# A nanobody against a Halomonadaceae cupin

The target was a cupin from Halomonadaceae: MSMPQPERLHLDSDAATGYPNSPLPVLVYRQVLDISNAEERADAFESMFKRHGWPPAWRYHLYDFDHFHSTAHEALGIFRGQARARLGGPNGQELMLYPGDVLVLPAGVGHASLEADDDFCMVGAYPPDQKPEIERGDPAQLAAAKARVAAVALPEDSPAGGSLAELWREDS

The starting nanobody, numbered sequentially along its chain, was: EVQLVESGGGLVQAGESLRLSCAASGSDISKDSVGWYRQPPGKQREGVAAILDNGMTIYAESVKGRFAISKANAKNTVYLQMNSLRPEDTAVYYCKVHTRSGNYWGQGTQVTVSS

The predicted pose of the binder on its target:
């Protein structure tokens, strides 16, 4: 299946809450799998991410507190259930996540679950050698967090396929 | 059939420690993410700690530095070591496993911390 163009969400740094976010957009791919079985969707996401150079790391839910990773870009493949998420920290934007969706979160972007099905689950993956830490917003640490975000290497390919350099260069 | 059995709860004094166990059957927790959740009296269930299928650990801010989650893969068991307990840690504690086929909860174990 050819991959549709992702939606782009831009999330500015939030000094009041200490969420660096990113000059790079979050990429949102909607319903990229024609698979109805949740286990098959999970396998397909793991295979997809691995094939595009994002080794899958885990299967878990989205945490119910705002957090970010200043040291790693993150791929999320929703394989079971739905969730209402917030991106960009406490003052960020809400969106619904459905099975078959893929999110690519640039390093620094806040994210949290506001509400989720009990059976909600997703595949998480990171580029090789990028290791996330769970970080909360802290205005006093914002400058250091932004510096770490700026230093994270850009992967060659999107976890969903295609050149990430082109997808993240959309306006440049 | 996936089954999870929590144990190790009880009544303790503030400042004391407890170790909760979550013994799994019907799944291999070395390949699954497992979380501990708690439901304080009159409140909604909240996440406490998790150990993901890749070994990464996550803690709620309120317990960070006091609680430690670990796995014993040979025993198919996840532990929650709870140190420096406070009255606000009083809750029913549940474990939850995220498997390929579904998410499964244990029945819970009561922890009560008196002042």
């Amino acid at each position: 299946m050819s991959m549709p163009q992702p939606e782009r969400l831009h999330l500015d740094s939030d000094a009041a809450t200490g969420y660096p976010n990113s000059p790079l957009p979050v990429l949102v791919y909607r319903q990229v799998l024609d698979i109805s079985n949740a286990e098959e969707r999970a396998d397909a996401f793991e295979s997809m991410f691995k094939r595009h150079g994002w080794p899958p790391a885990w299967r878990y839910h989205l945490y119910d507190f705002d957090h970010f990773h200043s040291t790693a870009h993150e791929a999320l493949g929703i394989f079971r259930g739905q969730a209402r998420a917030r991106l960009g920290g406490p003052n960020g934007q809400e969106l619904m996540l459905y099975p078959g969706d893929v999110l690519v979160l640039p390093a620094g972007v806040g994210h949290a679950s506001l509400e989720a099905d009990d059976d909600f689950c997703m595949v998480g993956a990171y580029p090789p050698d990028q290791k996330p830490e769970i970080e909360r917003g802290d205005p006093a640490q914002l400058a250091a967090a932004k510096a770490r975000v700026a230093a994270v290497a850009l992967p060659e390919d999107s976890p969903a396929g295609g050149s990430l350099a082109e997808l993240w260069r959309e306006d440049s | 059939e996936v089954q999870l059995v929590e144990s190790g709860g009880g009544l303790v004094q503030a400042g004391e420690s407890l170790r909760l166990s979550c013994a799994a059957s019907g799944s291999d927790i070395s390949k699954d993410s497992v979380g501990w959740y708690r439901q304080p009296p009159g409140k909604q269930r909240e996440g406490v700690a998790a150990i993901l299928d890749n070994g990464m650990t996550i803690y709620a801010e309120s317990v960070k530095g006091r609680f430690a989650i670990s796995k014993a893969n040979a025993k198919n068991t996840v532990y929650l070591q709870m140190n420096s307990l406070r009255p606000e840690d009083t809750a029913v504690y549940y474990c939850k496993v995220h498997t390929r086929s579904g998410n499964y909860w244990g029945q819970g174990t009561q922890v009560t911390v008196s002042s």

All structures and binding effects described here were computed predictions rather than measurements.

## G102S/N103S

The predicted effect of G102S/N103S on binding was favorable. In the binder's CDR3, G102 had only grazed target R80, whereas S102 formed a backbone hydrogen bond to it. Shortening N103 to serine gave up hydrogen bonds to target R80, D119 and F120, but kept the bond to the D118 backbone and the packing against D119. The new bond may have outweighed these losses, although neither mutation was tested alone. Both entered the parent sequence.

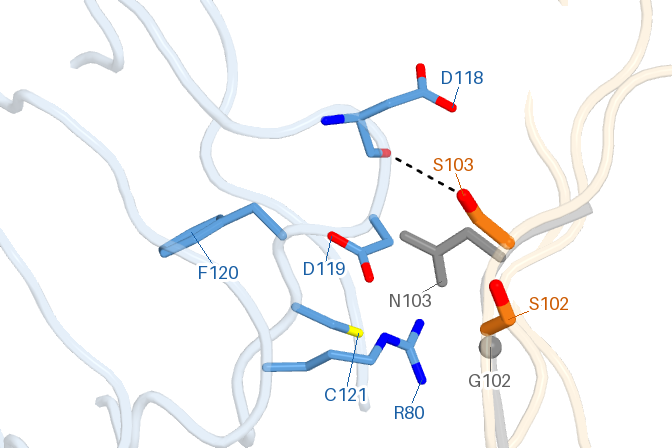
G102S/N103S near target R80, D118 and D119, with old side chains gray, new ones orange and target residues blue. Each close-up shows one of several predicted models, with close polar atoms joined by dashes; the text counts only contacts that most of the models share.

## A50E/M56V

The candidate with A50E/M56V was predicted to be a far weaker binder than the parent sequence. In CDR2, A50 had rested against target Y60, while M56 had brushed target W58 and Y63. No reliable pose emerged, plausibly because a charged glutamate did not fit where a methyl group had met an aromatic ring.

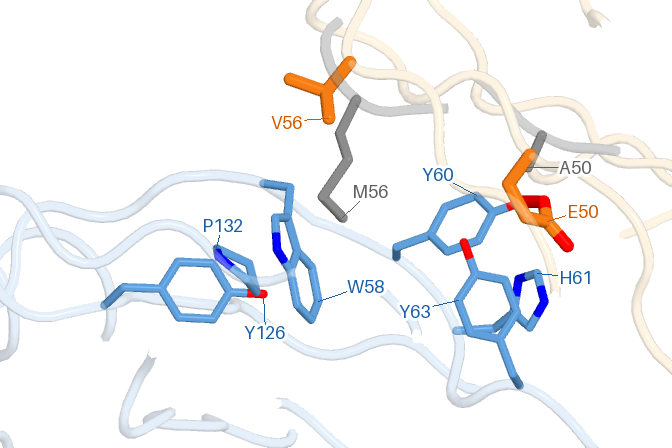
A50E/M56V beside target W58, Y60 and Y63.

## T99Y/S103Y

For T99Y/S103Y, binding was expected to be far weaker than that of the parent sequence. Binder T99 had made a backbone hydrogen bond to target R80, and S103 had lain against target D118 and D119. The candidate could not be placed with confidence; two bulky rings may have kept CDR3 from approaching closely.

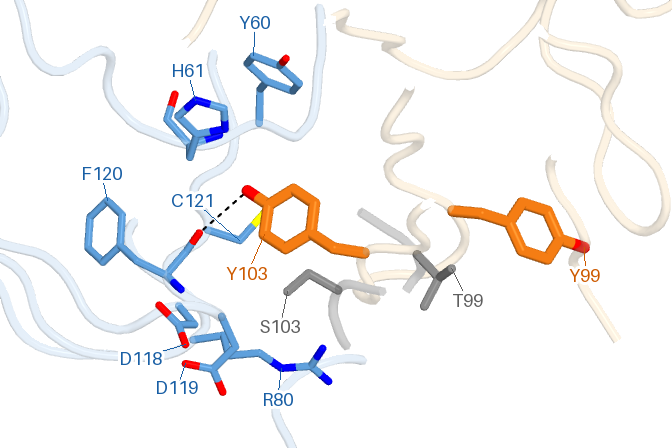
T99Y/S103Y with target R80, D118 and D119.

## S33W/L52G

Evaluation of S33W/L52G predicted a much looser binder. S33, in CDR1, had hydrogen-bonded to the target R59 backbone and touched Y60, while L52, in CDR2, had packed against target W58 and Y60. The new pose was uncertain, but tryptophan removed a hydroxyl and added bulk, and glycine removed a hydrophobic side chain. Either could account for the loss.

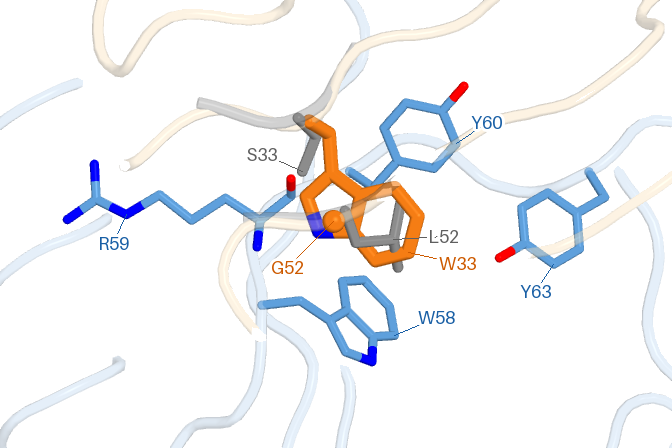
S33W/L52G laid onto the earlier pose, near target W58, R59 and Y60.

## T99G/R100S

With T99G/R100S on the binder, predicted binding went down. R100 had formed a salt bridge with target D43, despite lying near the like charge of target R59; S100 hydrogen-bonded to target E39 instead. Both mutated positions kept their backbone bonds to target R80.

Elsewhere in CDR3, K96 lost its salt bridge to target D118, S102 lost its bond to R80, and S103 exchanged its bond to D118 for one to R80. A more flexible glycine may have unsettled the loop.

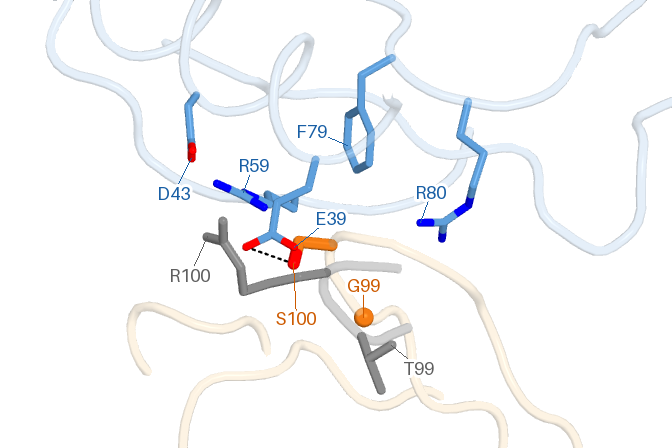
T99G/R100S among target E39, D43, R59 and R80.

## R100S/S102G

The computed effect of R100S/S102G was unfavorable. Both CDR3 positions lost their backbone bonds to target R80, and the salt bridge to target D43 disappeared. The pose shifted, bringing binder Y37, E46 and M56 against target Y63, R136 and Y126, respectively. These gains apparently did not compensate, especially as binder K96 released target D118 and binder I58 left target Y63.

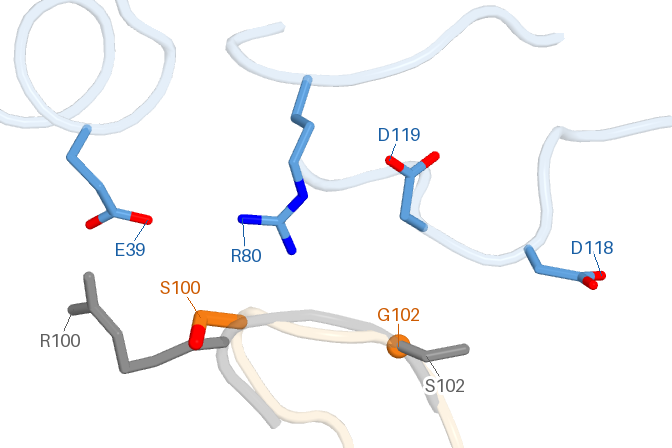
R100S/S102G near target E39, R80 and D118, with the old binder laid onto the new pose.

## L52Q/K96G

The candidate carrying L52Q/K96G was modelled as far weaker than the parent sequence. Glutamine put a polar amide where L52 had met target W58 and Y60, and glycine deleted the CDR3 lysine that had held target D118 through a salt bridge and a hydrogen bond. No dependable pose was found, and the two likely costs could not be separated.

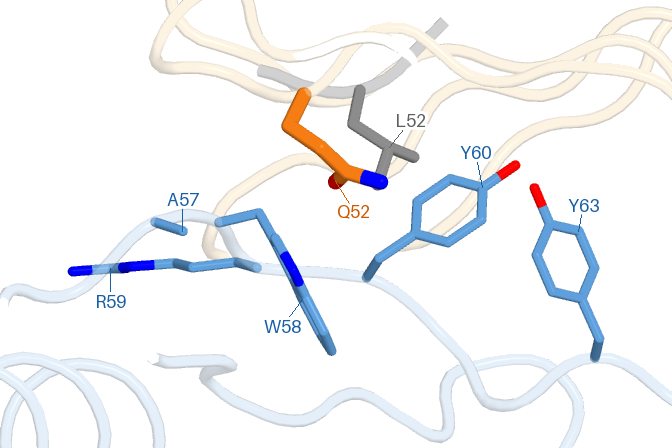
L52Q beside target W58 and Y60.

## I58V/S103N

For I58V/S103N, expected binding was on par with the parent sequence. In CDR2, the shorter valine kept contact with target Y63 and I134 but no longer reached Y60. Restoring binder N103 recovered hydrogen bonds to target R80, D119 and F120, while binder S102 lost its backbone bond to R80. Gains and losses may have cancelled, and the parent sequence was retained.

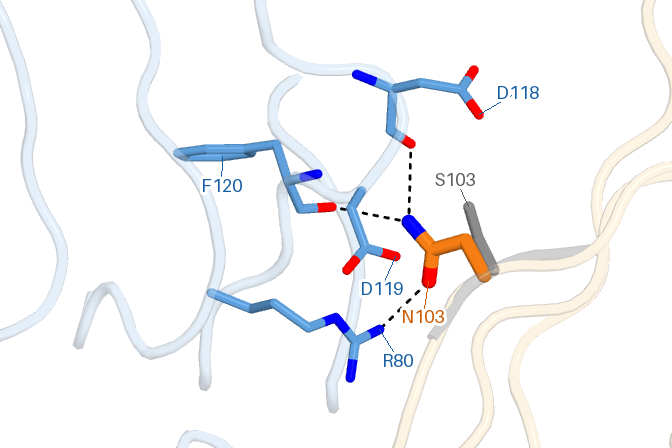
S103N with target R80, D118, D119 and F120.

## G35R/D53Y

When G35R/D53Y was evaluated, the prediction was for much looser binding. G35, in CDR1, had just reached target Y60, and D53, in CDR2, had touched target W58 and hydrogen-bonded to the R59 backbone. Two large replacements may have crowded this target strand, although the modelled complex was too uncertain to show it.

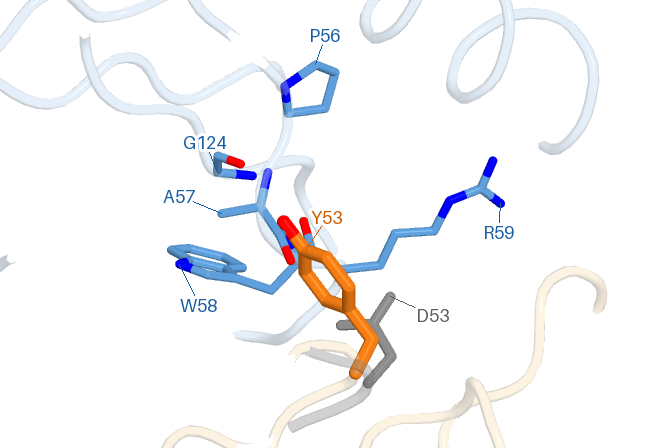
D53Y laid onto the earlier pose, near target A57, W58 and R59.

## S33A/G35T

S33A/G35T sent predicted binding sharply down. Alanine lacked the hydroxyl with which binder S33 could bond to the target R59 backbone, and threonine added a branched side chain close to target Y60. Even these modest mutations left no credible pose, suggesting little tolerance at one or both CDR1 positions.

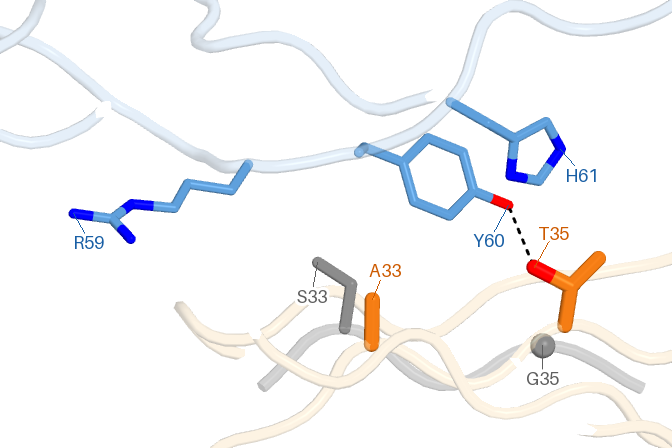
S33A/G35T beside target R59, Y60 and H61.

## H98F/R100S

H98F/R100S had a favorable predicted effect. In CDR3, F98 packed against the same target residues as histidine had, Y60, H61 and C121, and its less polar ring may have suited them better. S100 gave up the salt bridge to target D43 but removed a positive charge near R59, gained a hydrogen bond to E39 and kept the backbone bond to R80.

R100S had also appeared in two unfavorable candidates, so its partner mutation seemed to matter, although H98F was never tested alone. Both mutations were carried forward.

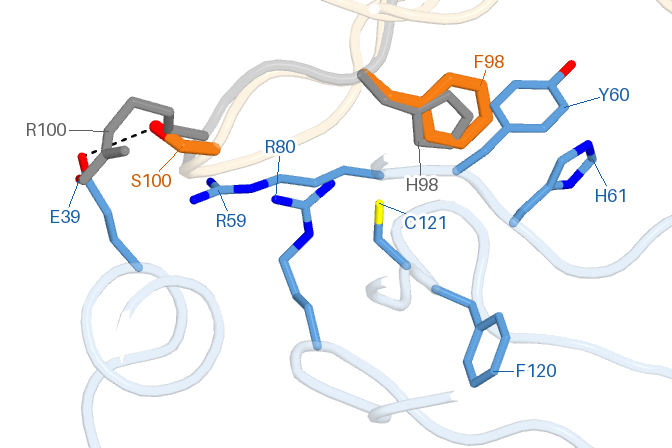
H98F/R100S among target E39, R59, Y60, H61 and C121.

## I58W/S102Y

The binder with I58W/S102Y was predicted to be weaker than the new parent sequence. Tryptophan at binder position 58 kept target Y63 and reached F65 and I134, but lost Y60. Binder Y102 lost the backbone bond to target R80, while neighboring S103 traded its bond to target D118 for contacts with R80 and D119. Added aromatic surface apparently did not repay these disturbances.

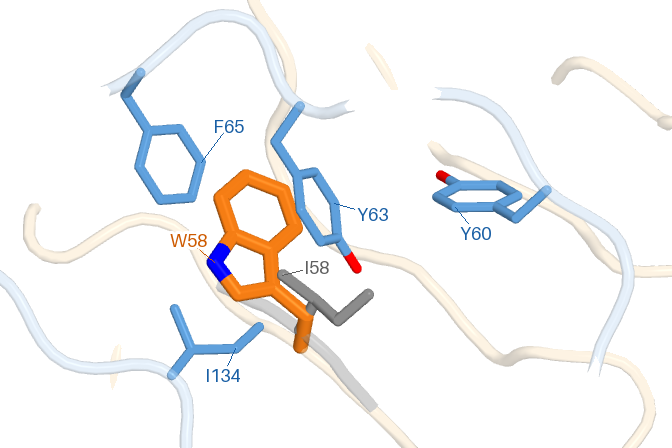
I58W beside target Y60, Y63, F65 and I134.

## M56W/S100G

For M56W/S100G, binding was expected to be stronger than that of the parent sequence. Where methionine had made only glancing contact, the broad indole of binder W56 lay against target W58, Y126 and P132, a plausible match for their nonpolar rings. Binder G100 lost contact with target E39 but preserved the backbone bond to R80, and binder S103 gained packing against target D119. The pair joined the parent sequence, with their individual contributions unresolved.

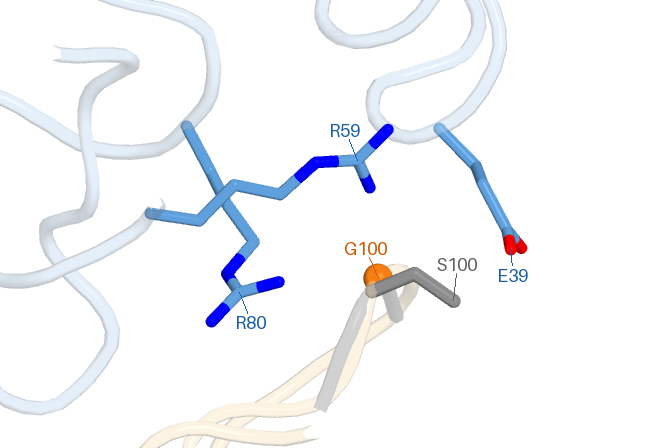
S100G near target E39, R59 and R80.

## I58L/F98L

On evaluation, I58L/F98L gave a far looser predicted binder. Binder I58 and F98 had both touched target Y60 and nearby residues. The candidate adopted a different pose, with L58 against target Y126 and P132, and L98 against target P56. Because both replacements remained hydrophobic, side-chain shape probably mattered at one or both sites.

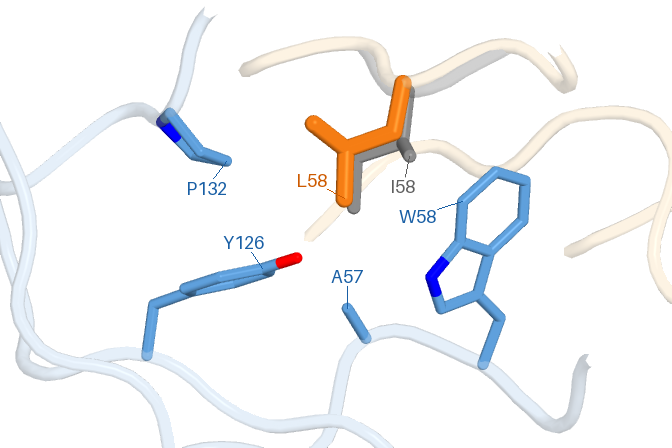
I58L near target Y126 and P132, with the old binder laid onto the new pose.

## S33R/A50R

With S33R/A50R, computed binding fell far below that of the parent sequence. Both small binder residues had sat against target Y60, and S33 had also bonded to the R59 backbone. No trustworthy pose remained. Two long, cationic side chains probably overfilled this space and may have been repelled by target R59.

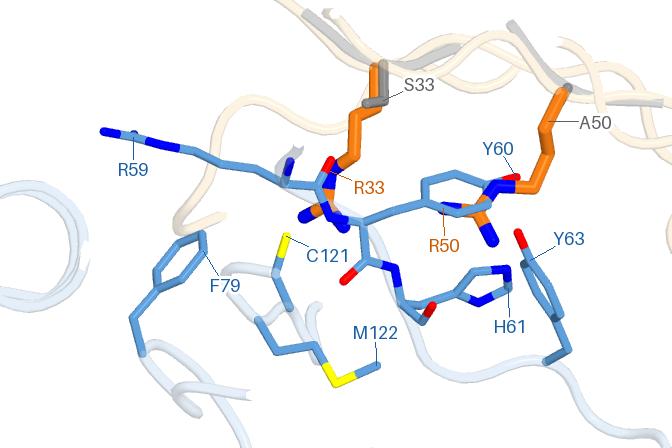
S33R/A50R laid onto the earlier pose, near target R59, Y60 and H61.

## What the predictions favored

The best design combined M56W/H98F/R100G/G102S/N103S, had a confidently modelled interface and was predicted to bind far better than the starting nanobody.

Its sequence was: EVQLVESGGGLVQAGESLRLSCAASGSDISKDSVGWYRQPPGKQREGVAAILDNGWTIYAESVKGRFAISKANAKNTVYLQMNSLRPEDTAVYYCKVFTGSSSYWGQGTQVTVSS

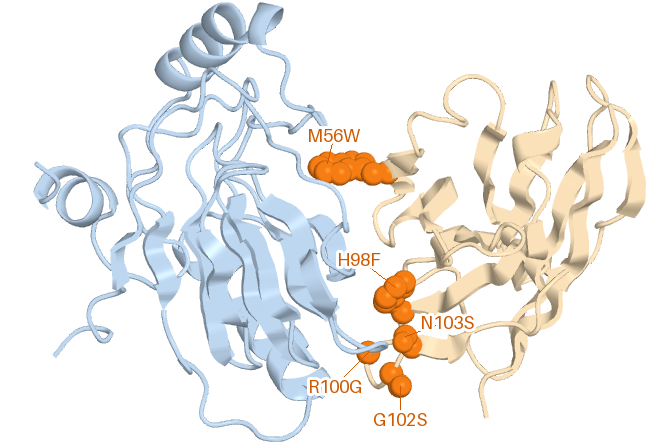
The final complex, with the target pale blue, the binder pale orange and side chains that differ from the start as orange spheres.

Because mutations came in pairs, preferences at single positions remained inferences. The predictions favored closely fitted hydrophobic groups around target W58, Y60 and Y63: leucine at binder position 52, tryptophan at 56, isoleucine or perhaps valine at 58, and phenylalanine at 98. Small residues belonged beside Y60, namely binder S33, G35 and A50.

The favored interface also retained polar contacts, from binder S33 and D53 to the target R59 backbone, from Y37 to target Y60 and H61, and from K96 and W105 to target D118. Binder positions 99, 100 and 102 held target R80 through backbone bonds, for which compact residues sufficed, and position 103 accepted serine or asparagine.

The predictions argued against bulk or charge at the small positions beside Y60, tyrosines in the CDR3 stretch facing R80, and mutation pairs that stripped away the L52 packing or the K96 salt bridge.